# Antibody Fv replacements against urease accessory protein UreE

Target, UreE from Pseudomonadota (possibly a single domain): MLVLNKIIGNSTDQRVAEQLHDVSHHGVVEHLVLSKDDVLRRRLRMKTDKGTECAIQLSRNELLSNGAVLLLEDKKAIVVQMAKVEYLCLRPTSVAAALEVGYFCGNMHWKVDFEGDILRIMLNGPKERYIERIFHFISDVKIELVYE

Starting Fv, with H: and L: marking its sequentially numbered heavy and light chains, and target residues left unprefixed: VH: EVQLQQSGPELVQPGASVKISCKTSGYSDDGSIMHWVKQSHGKSLEWIGGIDTEDGDTSYKQSFKDKATLTVDKSSSTAYMELNSLTSEDSAVYYCATFLSAYWGQGTLVTVSA VL: DILLTQSPAILSVSPGERVSFSCRASQSITRTLHWFQQRINGSPRLLIEYISNPRSGIPSRFSGSGSGTDFTLTINSVESEDIADYYCQQLGLFPTTFGSGTKLEIK

A model of the two together, with the target as the first chain:
Amino acid sequence: MLVLNKIIGNSTDQRVAEQLHDVSHHGVVEHLVLSKDDVLRRRLRMKTDKGTECAIQLSRNELLSNGAVLLLEDKKAIVVQMAKVEYLCLRPTSVAAALEVGYFCGNMHWKVDFEGDILRIMLNGPKERYIERIFHFISDVKIELVYE
Amino acid sequence: EVQLQQSGPELVQPGASVKISCKTSGYSDDGSIMHWVKQSHGKSLEWIGGIDTEDGDTSYKQSFKDKATLTVDKSSSTAYMELNSLTSEDSAVYYCATFLSAYWGQGTLVTVSA
Amino acid sequence: DILLTQSPAILSVSPGERVSFSCRASQSITRTLHWFQQRINGSPRLLIEYISNPRSGIPSRFSGSGSGTDFTLTINSVESEDIADYYCQQLGLFPTTFGSGTKLEIK
Repeated sequence: MLVLNKIIGNSTDQRVAEQLHDVSHHGVVEHLVLSKDDVLRRRLRMKTDKGTECAIQLSRNELLSNGAVLLLEDKKAIVVQMAKVEYLCLRPTSVAAALEVGYFCGNMHWKVDFEGDILRIMLNGPKERYIERIFHFISDVKIELVYE
Repeated sequence: EVQLQQSGPELVQPGASVKISCKTSGYSDDGSIMHWVKQSHGKSLEWIGGIDTEDGDTSYKQSFKDKATLTVDKSSSTAYMELNSLTSEDSAVYYCATFLSAYWGQGTLVTVSA
Repeated sequence: DILLTQSPAILSVSPGERVSFSCRASQSITRTLHWFQQRINGSPRLLIEYISNPRSGIPSRFSGSGSGTDFTLTINSVESEDIADYYCQQLGLFPTTFGSGTKLEIK
């Protein structure tokens, strides 16, 4: 378990970016992919994109942001990367299906929004995890998956 | 990224049992179904059964109900399939797969020698 | 159980040719049909989900179509790396089943 308790710099700084580039050629640059909710926390445990377990323990005066560098050594660096917000999009096939699917998503405490007749589920993990939970709606032809 | 790592190849005698493991990494949530699939040499894929990694609930294809036993160890993120009373017809590559067949293990070759 | 019959069993083509793989179901399938690629000594790789939707990272030359009982995987311009076995899978009715497979060979 690697403890990360200080923000060293940001990848938007030219000098830091050059150092990260050098590490990428002679070592490994790892990323901590964080959600909006994660960046508000000062203490959390998670894995990098390379599988390294990390414990983030920042002081109250430090805030995580995209590009924050938490480790910068000669052959290893760890950089914060903000997660892209991805959605699973569903189109209900009827008003009754829309009510049922909407209620189900709410009961699961999924964050959703709506774009016309499309229900958009904010993903926090592989989309298939969500599809497994709603698979019966697909099999019963109550929803259609919408891509794009 | 989700990765499934299976145990290595098995060479066994008829009548024996074998237990194949499938360890999940790159994903920390236990809420998925782990599926097991048989592929005999030069043949298509056959679904054996599935196990809910959260509560251990299982389902099996009827032809495998007396052949395969699925279990899961949540603390190690590892699913298992035990095949009993092996015959030459059980010689195959066995796969684990999860998330609606989107992610597959590398396969485990089981050879039952006479 | 739903039987998925793939034809032909073997396709032998030259690089750059357009090829089509057929998958026929013994009864109607709604939308839950997937296509897989399996290279020699490899695991199945999901190419096309829900009839016509390519997975992220799949080359644009792959496409899927069909409805009811008849489904097609198409490679617009075959490349040497496409040498593999191709399978369809239905997930709509328990138990999930796989097609008989089609082997793609490059001349």

All structures and outcomes below are predictions from a structural model, plausible but untested by experiment.

Trial 1. L:T32N+L:Y50I came out behind the starting design, the first reference, in the prediction. L:T32 in CDR-L1 had rested against F135, and L:Y50 in CDR-L2 against L145. The variant could not be placed reliably on the target. A more polar asparagine or the loss of the aromatic ring could each have weakened a hydrophobic contact, and neither was tested alone.

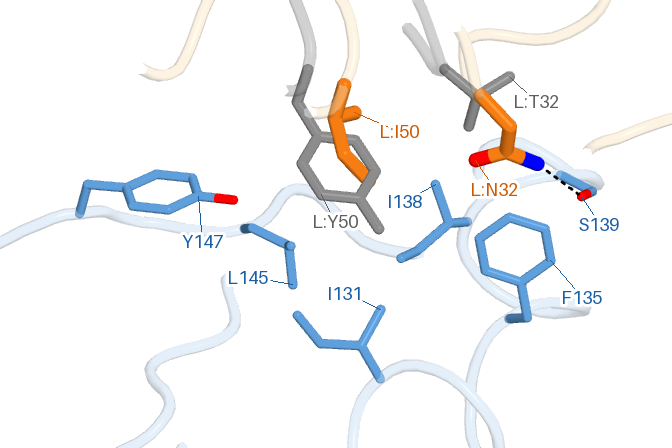
L:T32N+L:Y50I near F135, L145 and Y147, with old side chains gray, new ones orange and target residues blue. In every panel, a dashed line is a polar contact in that particular model; the text goes by what most predictions agree on, which may be fewer bonds.

Trial 2. L:T30Y was predicted to be harmless, but no improvement. Threonine and tyrosine at this CDR-L1 position both touched V141, so the larger ring found no new partner. The reference stayed.

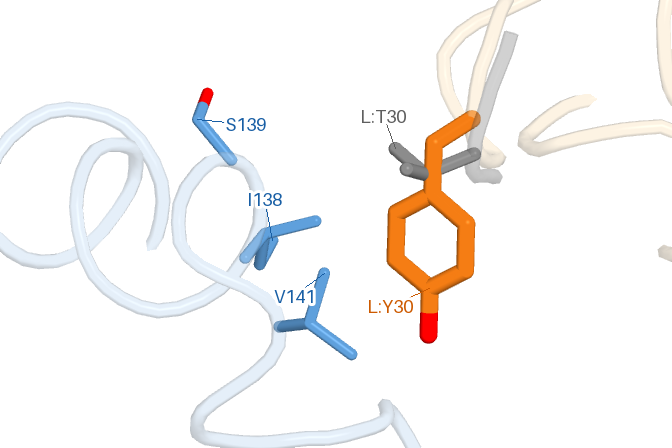
L:T30Y beside I138, S139 and V141.

Trial 3. H:L100F was expected to hurt. This CDR-H3 leucine had nestled against I131, E132 and F135 on a target helix, whereas the phenylalanine variant had no dependable binding pose. Both residues are hydrophobic, which suggests that shape mattered: a broad, rigid ring may not fit where leucine did.

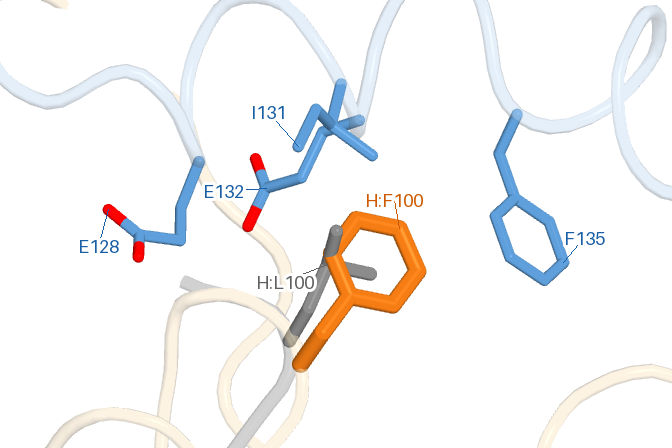
H:L100F among E128, I131, E132 and F135.

Trial 4. H:G31S+L:Y50T was a far poorer predicted binder. H:G31 in CDR-H1 had only grazed R133, L:Y50 had lain against L145, and afterwards the binder's position was uncertain. This second setback involving L:Y50 hinted that its ring was useful, although serine might also have restricted a loop that relied on glycine's flexibility.

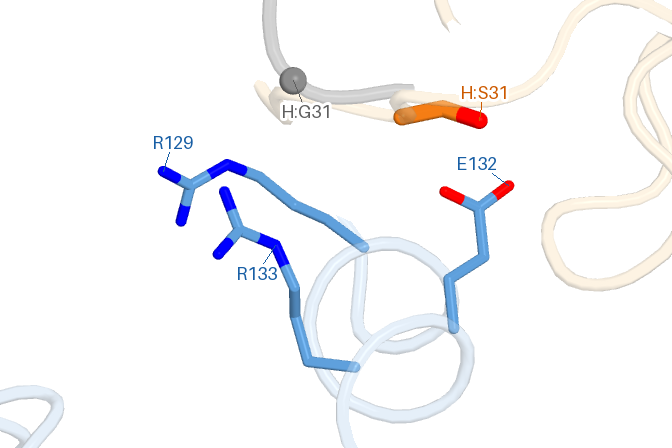
H:G31S near R129, E132 and R133, with the variant laid onto the earlier design's pose.

Trial 5. H:F99L+L:F94L came out ahead in the prediction and became the reference. In CDR-H3, H:F99 had contacted E128 and R129 and made a backbone hydrogen bond to E132. Leucine lost that bond but kept both contacts and added P126, perhaps fitting better against the proline ring and the carbon stems of the charged residues. Position L:94 in CDR-L3 had no lasting target contact either way, but an indirect contribution could not be excluded.

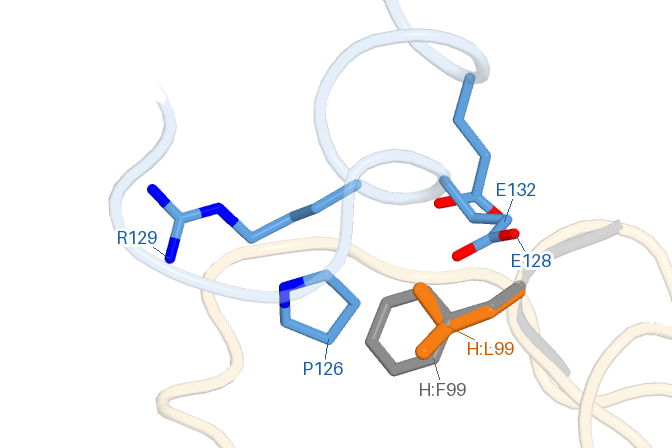
H:F99L with P126, E128, R129 and E132.

Trial 6. On the new reference, L:T30Y made no appreciable difference to the prediction. Tyrosine simply took over threonine's contact with V141, and the replacement was not kept.

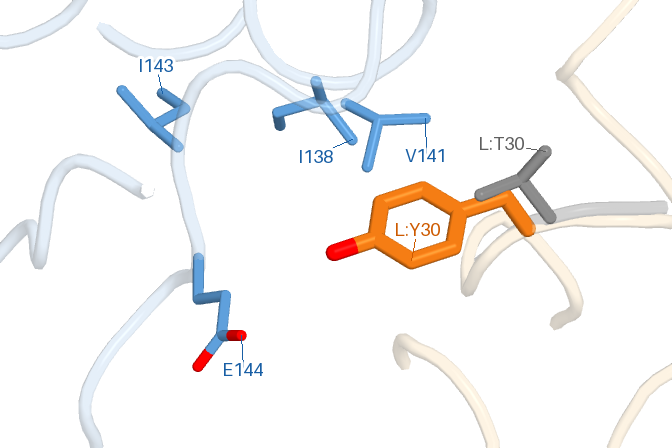
L:T30Y near I138, V141, I143 and E144.

Trial 7. H:D55S was predicted to be helpful and was carried forward. Neither aspartate nor serine at this CDR-H2 position engaged the target consistently, so contacts did not explain the gain. Removing a negative charge may have altered the loop or its longer-range electrostatics.

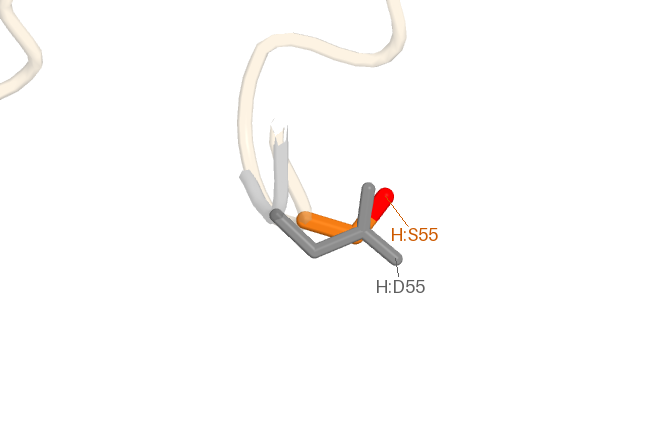
H:D55S, with the old binder laid onto the new pose and no target residue close enough to draw.

Trial 8. L:N53P+L:R55F was far inferior by the score. In CDR-L2, L:N53 had leaned on Y147, and L:R55 had formed a salt bridge with E128 despite lying near the positive K127. No trustworthy pose emerged for the variant. Phenylalanine cannot form that bridge and proline constrains the backbone, so either could have been responsible.

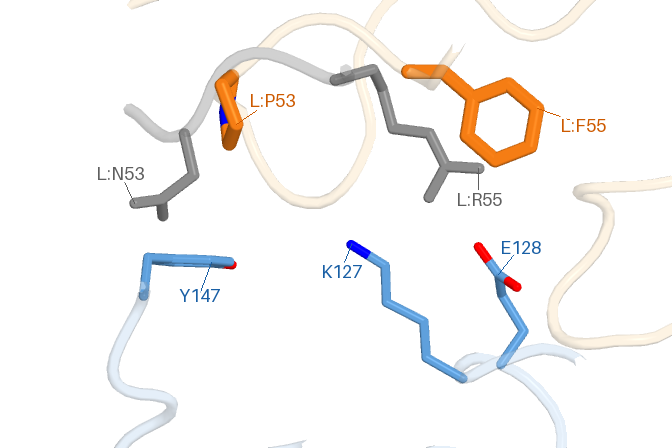
L:N53P+L:R55F near K127, E128 and Y147.

Trial 9. L:T30Y came out level with the reference in the prediction. Here threonine had no stable target contact, while tyrosine reached V141. That extra contact brought no evident benefit, and threonine stayed.

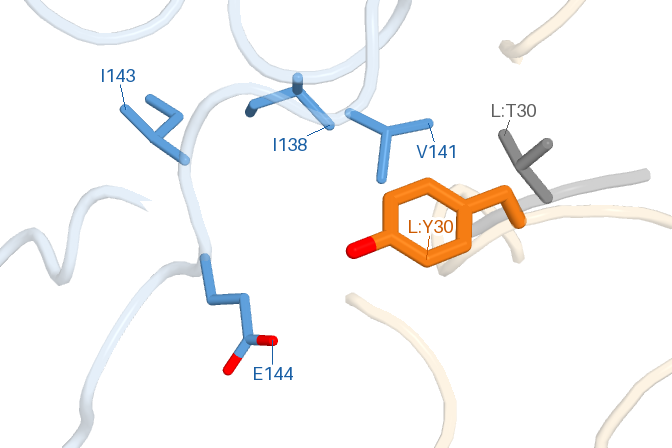
L:T30Y alongside I138, V141, I143 and E144.

Trial 10. L:N53R was expected to hurt greatly. Arginine touched Y147 just as asparagine had, so no lost partner accounted for the drop. One possible cause was a long, positive side chain in a neighbourhood already holding K127 and L:R55.

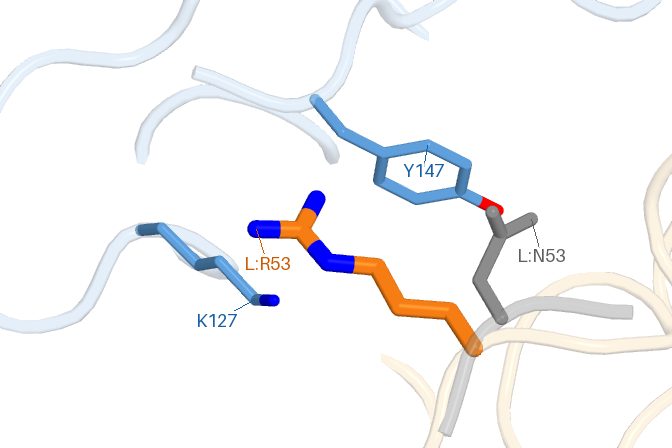
L:N53R beside K127 and Y147.

Trial 11. H:D29I was predicted to be neutral and was not adopted. Neither side chain at this CDR-H1 position held a steady contact with the target. Nearby H:Y27 stopped packing against R129, without a clear overall cost.

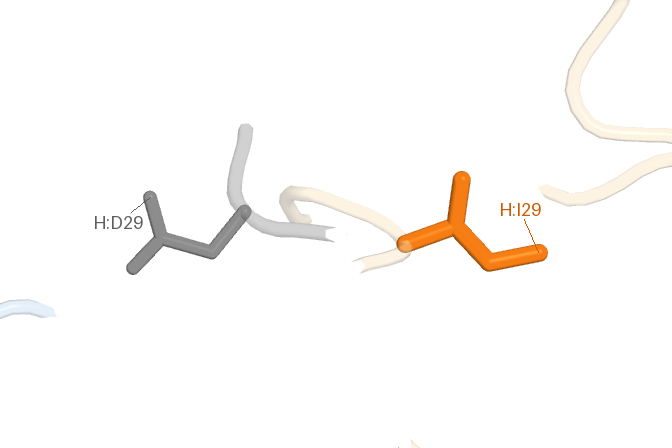
H:D29I, with the old binder laid onto the new pose and no target residue in drawing range.

Trial 12. L:E49W came out far behind in the prediction. This framework glutamate had formed a salt bridge with K127 and had both hydrogen-bonded to and pressed against Y147, though it sat near the like-charged E128. With tryptophan, the model found no convincing arrangement of the complex. Trading the carboxylate for a bulky, uncharged ring probably removed the polar pairing and crowded the site.

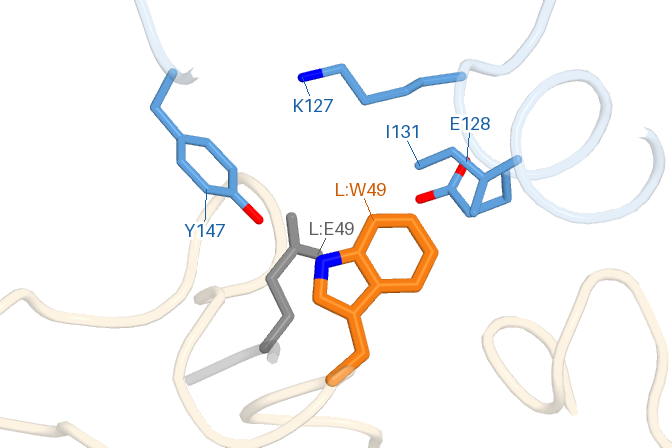
L:E49W among K127, E128, I131 and Y147.

Trial 13. H:D29H+H:L99V was predicted to be very harmful. H:D29 had no regular target partner, H:L99 had contacted P126, E128 and R129, and the variant's pose was unreliable. Since H:29 had tolerated isoleucine, suspicion fell on valine, which is shorter than leucine or phenylalanine and branches nearer the backbone. Histidine was never tested alone, however.

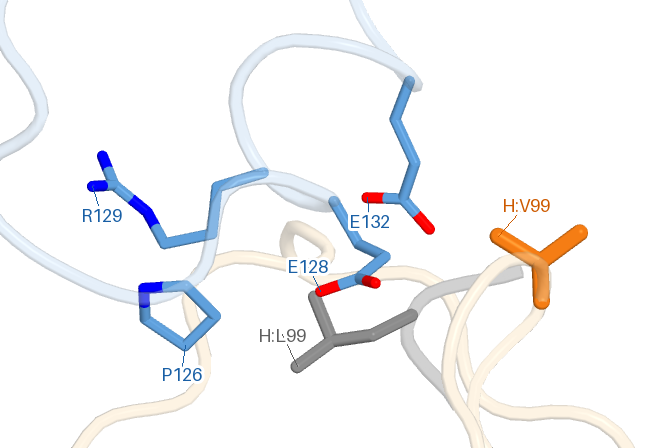
H:L99V near P126, E128, R129 and E132, with the variant laid onto the earlier design's pose.

Trial 14. L:P95H was a better predicted binder and became the reference. Neither residue at this CDR-L3 position made sustained contact with the target, but nearby L:L93 gained contacts with E132 and F135. Replacing the rigid proline may have let the loop bring that leucine onto the helix.

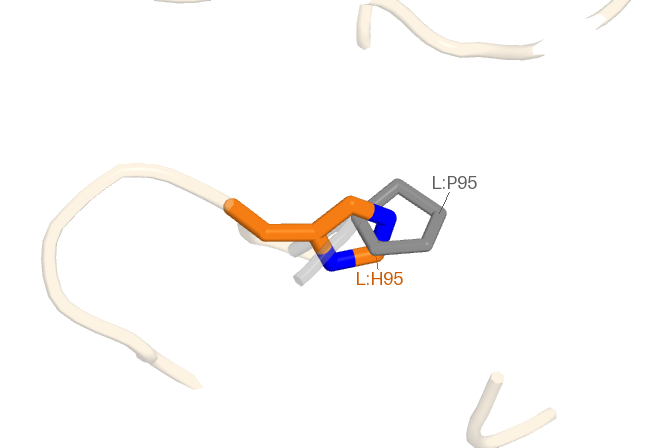
L:P95H, with no target residue near enough to be shown.

Trial 15. L:T30Y was expected neither to help nor to hurt. Threonine had merely brushed I138, S139 and V141, whereas tyrosine settled against I138 and V141. Once more, closer contact here brought no clear gain, and the reference stood.

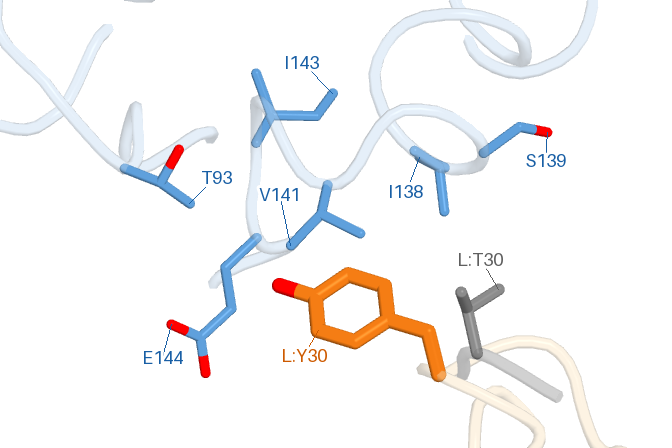
L:T30Y near I138, S139 and V141.

The best design carried H:D55S+H:F99L+L:F94L+L:P95H. It was a far better predicted binder than the start, with moderate confidence in its modelled interface.

Final sequence: VH: EVQLQQSGPELVQPGASVKISCKTSGYSDDGSIMHWVKQSHGKSLEWIGGIDTESGDTSYKQSFKDKATLTVDKSSSTAYMELNSLTSEDSAVYYCATLLSAYWGQGTLVTVSA VL: DILLTQSPAILSVSPGERVSFSCRASQSITRTLHWFQQRINGSPRLLIEYISNPRSGIPSRFSGSGSGTDFTLTINSVESEDIADYYCQQLGLLHTTFGSGTKLEIK

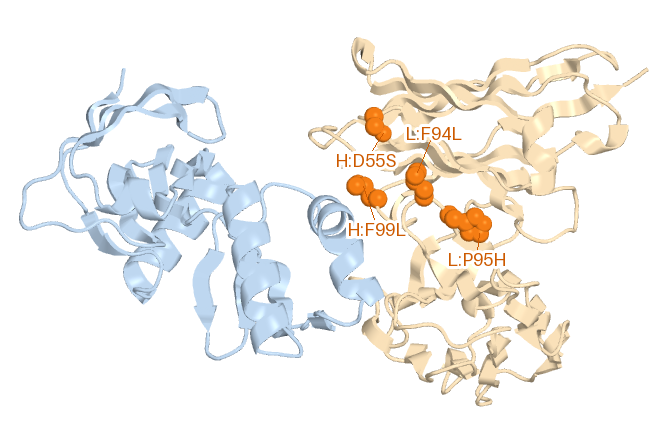
The final complex, with the target pale blue, the binder pale orange and side chains that differ from the start as orange spheres.

Against this target, the predictions favored moderately sized hydrophobic side chains along the stretch from P126 to F135. H:L99 covered P126, E128 and R129, H:L100 met E128, I131, E132 and F135, and L:L93 joined it on E132 and F135. H:Y27, H:A102 and L:T32 added packing around them. In the final model, H:D30 also formed a salt bridge with R129, while backbone hydrogen bonds linked H:D30 to R133 and H:I33 to E132.

Beside that patch, the favored design paired opposite charges, with acidic L:E49 facing K127 and basic L:R55 facing E128. It also kept a small, neutral L:N53 on Y147 and an aromatic L:Y50 on L145, although L:R55 and L:Y50 were only ever changed alongside other residues.

The predictions argued against phenylalanine at H:100, tryptophan at L:49, arginine at L:53 and, less certainly, valine at H:99. They were indifferent to tyrosine at L:30, yet favored serine at H:55 and histidine at L:95, two positions that made no steady contact with UreE themselves.